Designing a minibinder for a Bacteriovoracales antitoxin

The starting design is a 94-residue minibinder that rests its third and fourth helices against the target, a ribbon-helix-helix domain protein that is the antitoxin component of a toxin-antitoxin system from Bacteriovoracales. All structures and binding outcomes here are computed, not measured.

Target sequence: MSNVKSFDEAIQLLRNAVKYSTIENQKHIDLSLVNAGERLEYQKALMVVQSAVSRGEFSQAEVNEKLGII

Starting design: SFKKAVQDLEDAIEEVLEKGTKKTIKKVLRALERLLKRAKNKTLRFIIRIAIKNVKKEDTAEAAEGFAAFVSFMLGQIKEVAKKAGEGAEDFSN

On helix 3, the binder's F46, I47 and I50 gather around the target's strand residue H28. Further along, the binder's K53 forms a salt bridge with the target's D30, and its N54 hydrogen bonds to D30 and the backbone of L31 and S32. The binder's loop residue E58 pairs with the target's R39. On helix 4, the binder's F70 and F73 meet a hydrophobic patch made of the target's I29, L31, L46 and L67. This design is the current lead until an edit improves on it. Edit positions always refer to the binder.

The binder with A to G at position 69 is predicted to outbind the starting design, and becomes the current lead. On helix 4, alanine rests against the target's M47, whereas glycine only grazes Q43, L46 and M47. Losing the methyl group may let the helix settle more comfortably. Helix 3 shifts too: the binder's K42 gains a salt bridge with the target's E24, and its F46 trades E24 for T22 and I23.

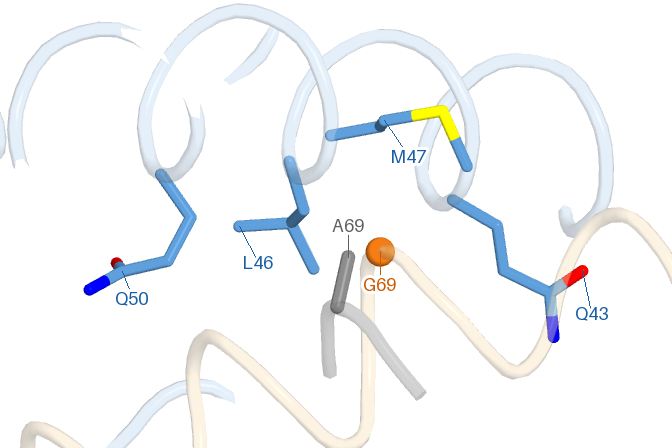
A to G at position 69 beside the target's Q43, L46, M47 and Q50, with the old side chain gray, the new one orange and target residues blue. In every panel, a dashed line is a polar contact in that particular model; some don't hold up in repeat predictions, and the text doesn't count them.

For the binder carrying F to K at position 46, the predicted association is disfavored relative to the current lead. The phenylalanine on helix 3 covers the target's S21, T22, I23 and H28, while lysine reaches only I23. A slender, charged chain is probably a poor substitute for a broad ring on this strand surface.

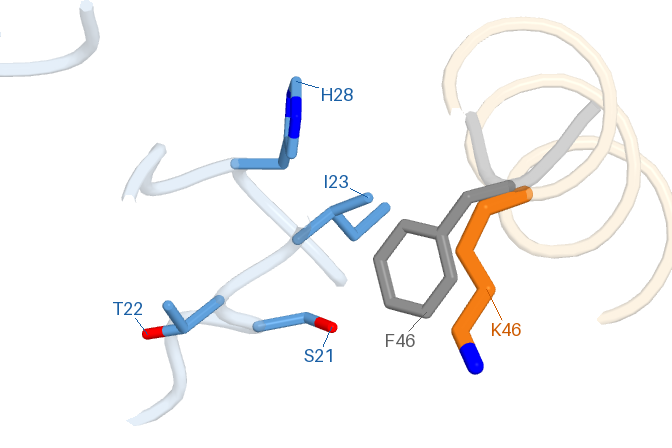
F to K at position 46, with the target's S21, T22, I23 and H28.

Next comes E to Q at position 65, which neither helps nor hurts predicted binding. The glutamate on helix 4 only brushes the target's M47, and glutamine makes no lasting contact. The charge seems to matter little here, and the current lead stays.

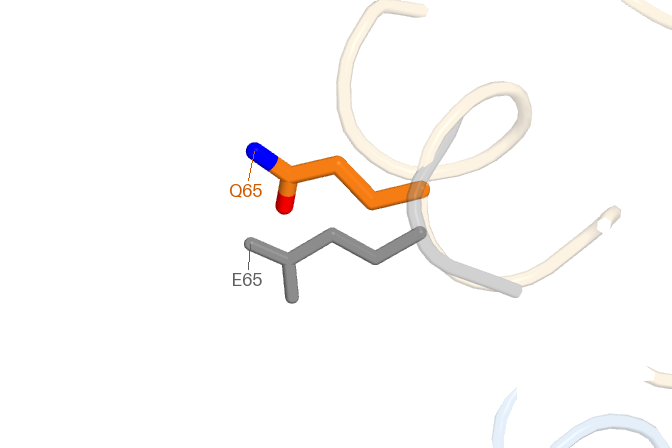
E to Q at position 65, with no target residue near enough to be drawn.

For T to I at position 43, the computed call is neutral, and the edit is not kept. Threonine on helix 3 lightly touches the target's I23, E24, Q26 and H28, and isoleucine settles against Q26. The binder's K42 meanwhile loses its salt bridge and its F46 changes partners, so gains and losses may cancel.

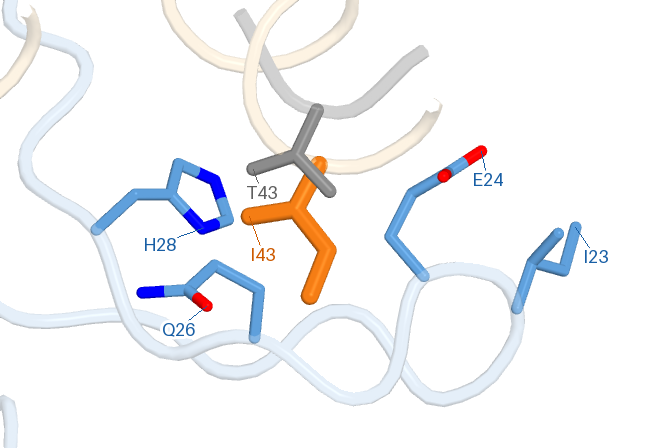
T to I at position 43, with the target's I23, E24, Q26 and H28.

With G to A at position 66, the binder is expected to outbind the current lead, and takes its place. Glycine on helix 4 hardly reaches the target's L40 and Q43, but alanine fits against Q43 and K44. The methyl group plausibly fills a small gap, and alanine also favors a helix more than glycine does.

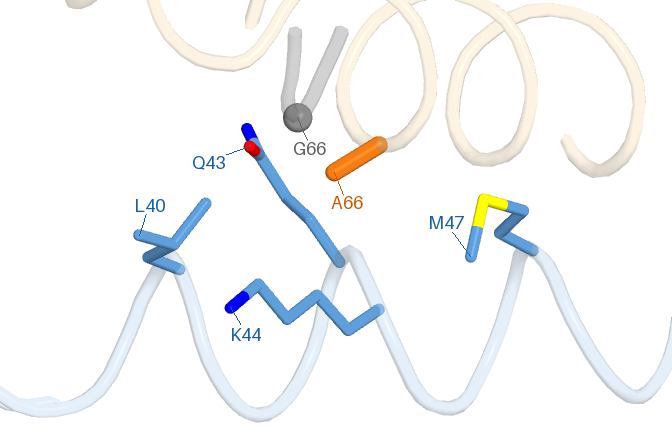
G to A at position 66, with the target's L40, Q43, K44 and M47.

When the binder carries F to M at position 70, the modelled association is on par with the current lead, which remains unchanged. Both side chains reach from helix 4 to the target's L31, Q43 and L46. This suggests that the site accepts a flexible hydrophobic chain in place of a ring.

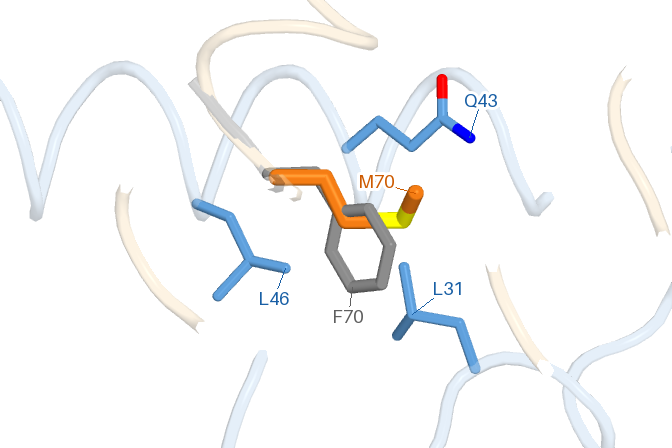
F to M at position 70, with the target's L31, Q43 and L46.

Binding is evaluated for I to A at position 50, which is predicted to hurt it. Isoleucine on helix 3 spans the target's S21, H28 and D30, and alanine retains only H28. The shorter side chain probably leaves this surface poorly covered.

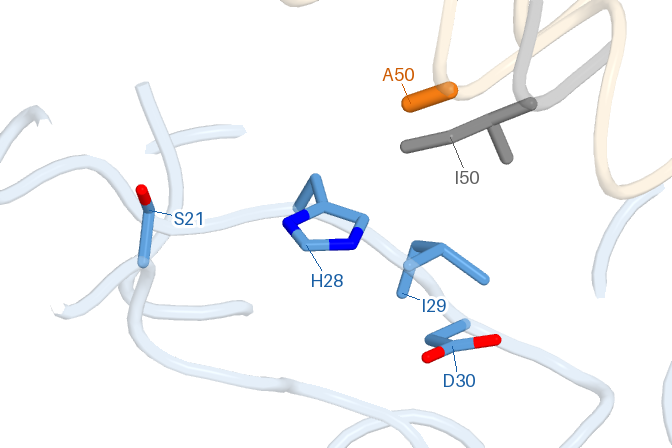
I to A at position 50, with the target's S21, H28, I29 and D30.

The predicted effect of E to H at position 80 is favorable, and this design becomes the current lead. Glutamate on helix 4 lies against the target's Q60, and histidine contacts both Q60 and A61. A flat, largely uncharged ring may sit better on this target helix than a carboxylate does.

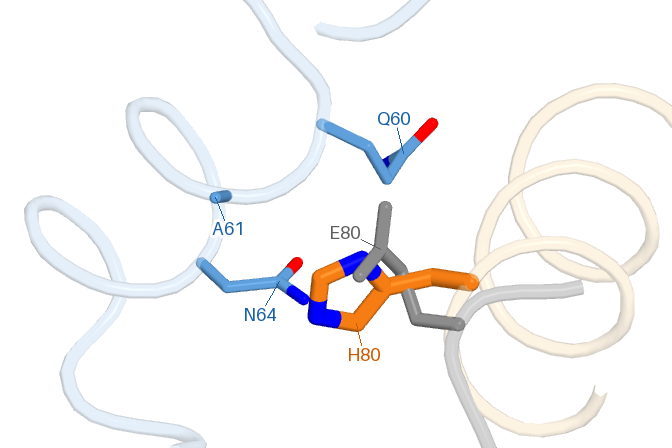
E to H at position 80, with the target's Q60, A61 and N64.

The binder with G to N at position 76 is predicted to underperform the current lead. Glycine on helix 4 only skims the target's Q50 and Q60, and asparagine presses against both. However, the binder's H80, one turn away, loses its contacts with the target's Q60 and A61. The added bulk may cost more in neighboring packing than it brings.

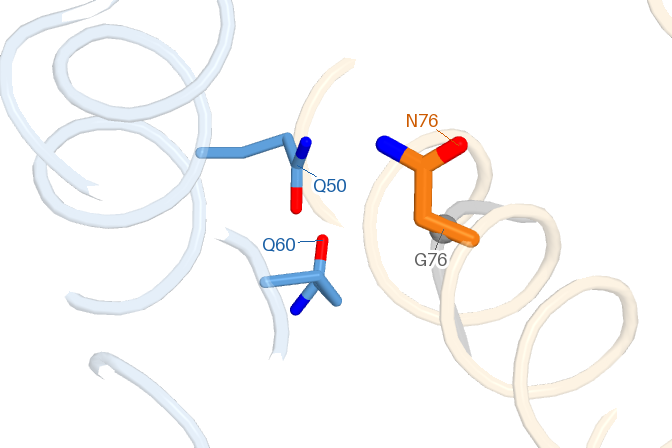
G to N at position 76, with the target's Q50 and Q60.

For the design carrying I to Q at position 50, the computed association is disfavored relative to the current lead. Isoleucine now rests on the target's D30, whereas glutamine contacts H28 and hydrogen bonds to it. The binder's F46 also slips from the target's T22 and I23 toward E24 and Q26. Taken with the alanine result, this suggests that the position needs hydrophobic bulk, which a hydrogen bond does not replace.

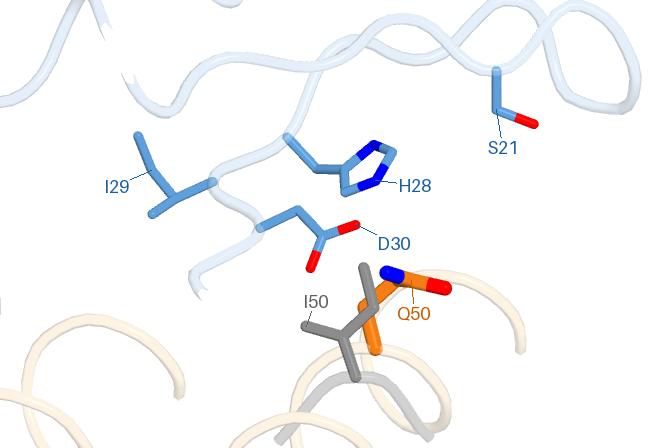
I to Q at position 50, with the target's S21, H28, I29 and D30.

The edit F to L at position 73 neither helps nor hurts modelled binding, and is not carried forward. Phenylalanine on helix 4 contacts the target's I29, L46, Q50 and L67. Leucine keeps L67 and adds a backbone hydrogen bond with the target's N64. The contacts alone do not explain the tie, though leucine may be large and hydrophobic enough to serve.

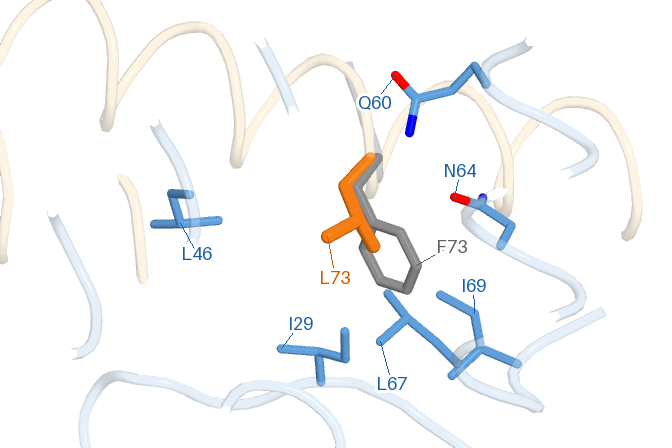
F to L at position 73, with the old binder laid onto the new pose and the target's I29, L46, Q60, N64, L67 and I69.

F to M at position 70 is evaluated again, now with H80 in the binder, and the computed call is favorable. This design becomes the current lead. Methionine once more meets the target's L31, Q43 and L46, just as phenylalanine does, so the contacts do not explain the gain. Since the same edit was neutral earlier, its benefit may depend on the rest of the binder or reflect variation between predictions.

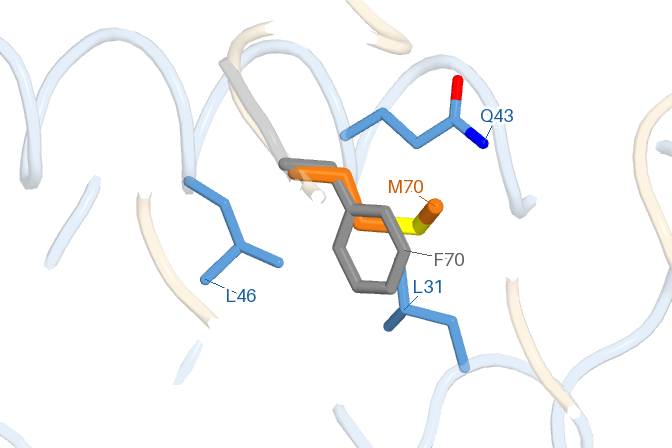
F to M at position 70, with the target's L31, Q43 and L46.

The binder with Q to S at position 77 is predicted to underperform the current lead by a wide margin. Glutamine on helix 4 hydrogen bonds to the target's N64, while serine bonds to H28, Q60 and N64. Elsewhere, the binder's N54 loses its bond to the target's D30, and its F46 leaves T22 and I23. The short serine may gain its new partners only through a shift that disturbs helix 3.

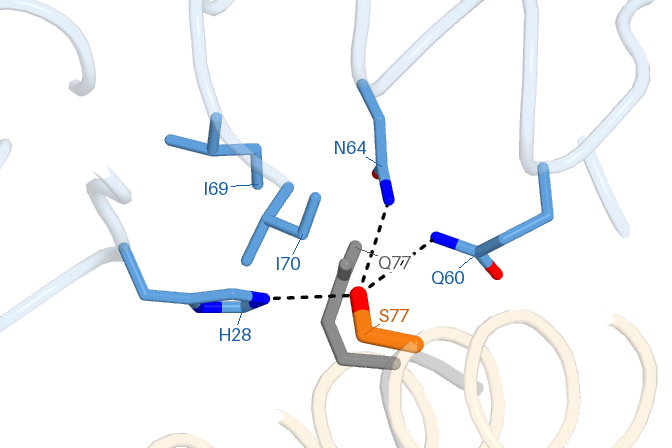
Q to S at position 77, with the target's H28, Q60, N64, I69 and I70.

With F to S at position 73, the expected association is strongly disfavored relative to the current lead. Of the ring's target partners, I29, L46, Q50 and L67, serine keeps only the polar Q50. The binder's Q77 also loses its bond to the target's N64. Given that leucine is tolerated, the likely problem is that a small polar residue leaves the hydrophobic patch unfilled.

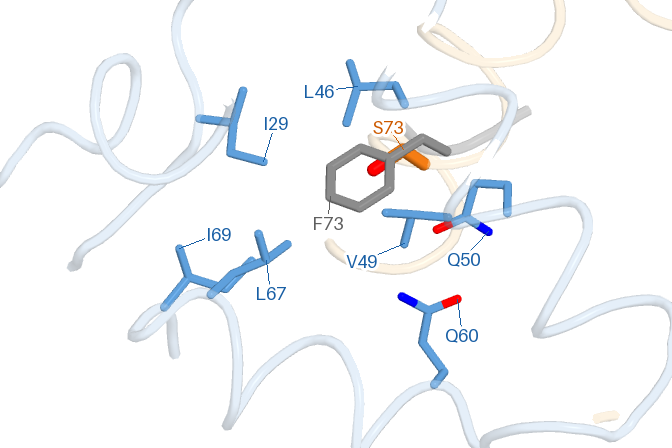
F to S at position 73, with the target's I29, L46, V49, Q50, Q60, L67 and I69.

Binding is next evaluated for K to R at position 42, which is predicted neither to help nor to hurt, so lysine stays. Lysine on helix 3 just grazes the target's I23, and arginine grazes I23 and E24. Both are positively charged and neither engages firmly, which probably makes them interchangeable.

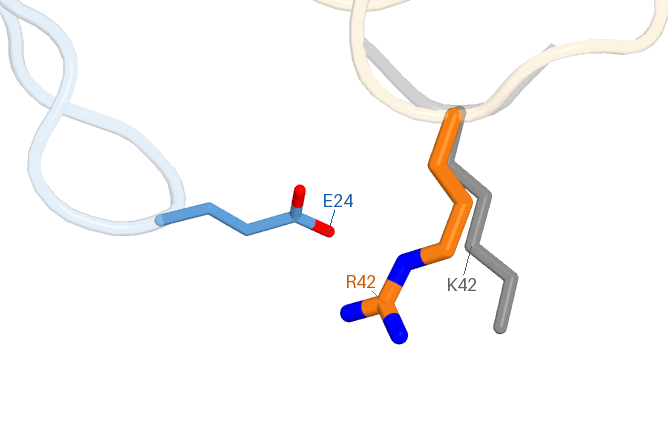
K to R at position 42, with the target's E24.

For E to H at position 65, the modelled call is neutral, and the current lead stands. Either side chain makes only glancing contact with the target's M47. Together with the glutamine result, this suggests a peripheral position that contributes little.

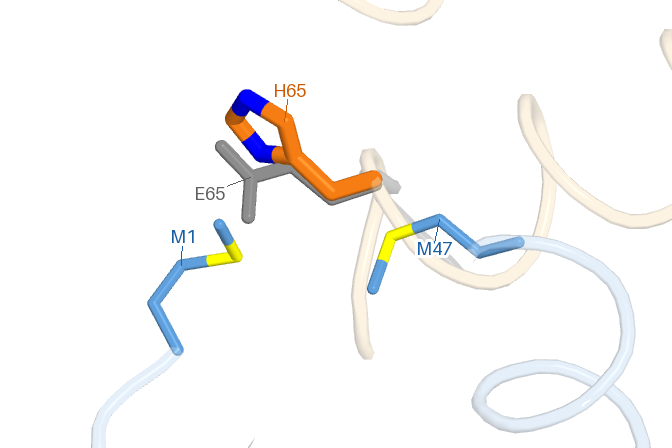
E to H at position 65, with the target's M1 and M47.

The binder with A to G at position 66 is expected to underperform the current lead. This reversal gives up alanine's packing against the target's Q43 for faint contact with L40 and Q43. The comparison now agrees in both directions, supporting the idea that the methyl group is useful here.

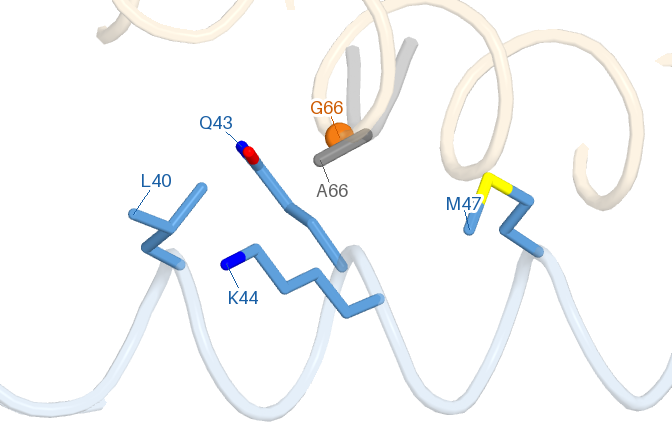
A to G at position 66, with the target's L40, Q43, K44 and M47.

For the binder carrying G to H at position 69, the predicted association is heavily disfavored relative to the current lead. Glycine lightly touches the target's L46, M47 and Q50, whereas histidine pushes against M47 and Q50. The binder's K53 also comes near the like-charged K19 of the target. Glycine outperforms both alanine and histidine, which suggests that the helices approach too closely here to welcome a side chain.

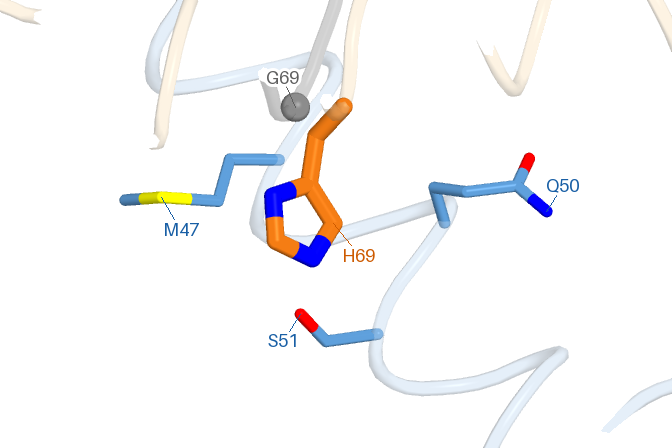
G to H at position 69, with the target's M47, Q50 and S51.

The best design overall carries four edits: G to A at position 66, A to G at position 69, F to M at position 70 and E to H at position 80. It is predicted to bind far better than the starting design, and its interface is modelled with confidence.

Final design: SFKKAVQDLEDAIEEVLEKGTKKTIKKVLRALERLLKRAKNKTLRFIIRIAIKNVKKEDTAEAAEAFAGMVSFMLGQIKHVAKKAGEGAEDFSN

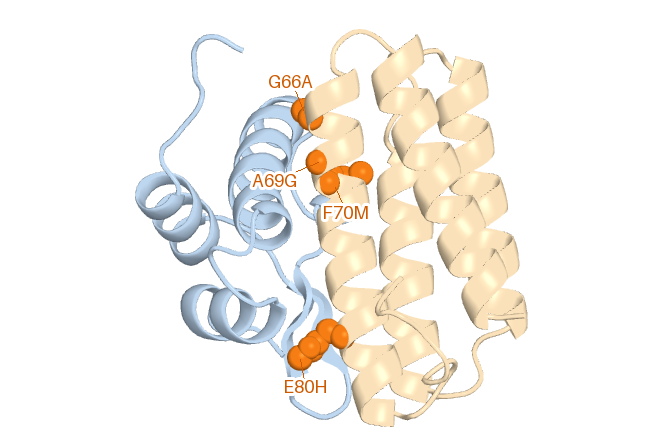
The final complex, with the target pale blue, the binder pale orange and the side chains that differ from the start as orange spheres.

The predictions favor a binder that covers both the target's strands and its hydrophobic patch. On helix 3, they favor a broad ring at position 46 over the target's S21, T22, I23 and H28, and hydrophobic bulk at position 50 near S21 and D30. On helix 4, position 70 suits methionine at least as well as phenylalanine against the target's L31 and L46, and position 73 needs a large hydrophobic residue, phenylalanine or leucine, against L67.

Around these anchors, the predictions favor alanine at position 66, glycine at 69 and 76, glutamine at 77 to reach the target's N64, and histidine at 80 against its Q60 and A61. The binder's K53, N54 and E58 supply polar links to the target's D30 and R39, although no edit tests them. Positions 42, 43 and 65 tolerate the substitutions tried. The edits to avoid, on these predictions, are lysine at 46, small or polar residues at 50 and 73, serine at 77, and added bulk at 69 or 76, even when they bring new contacts.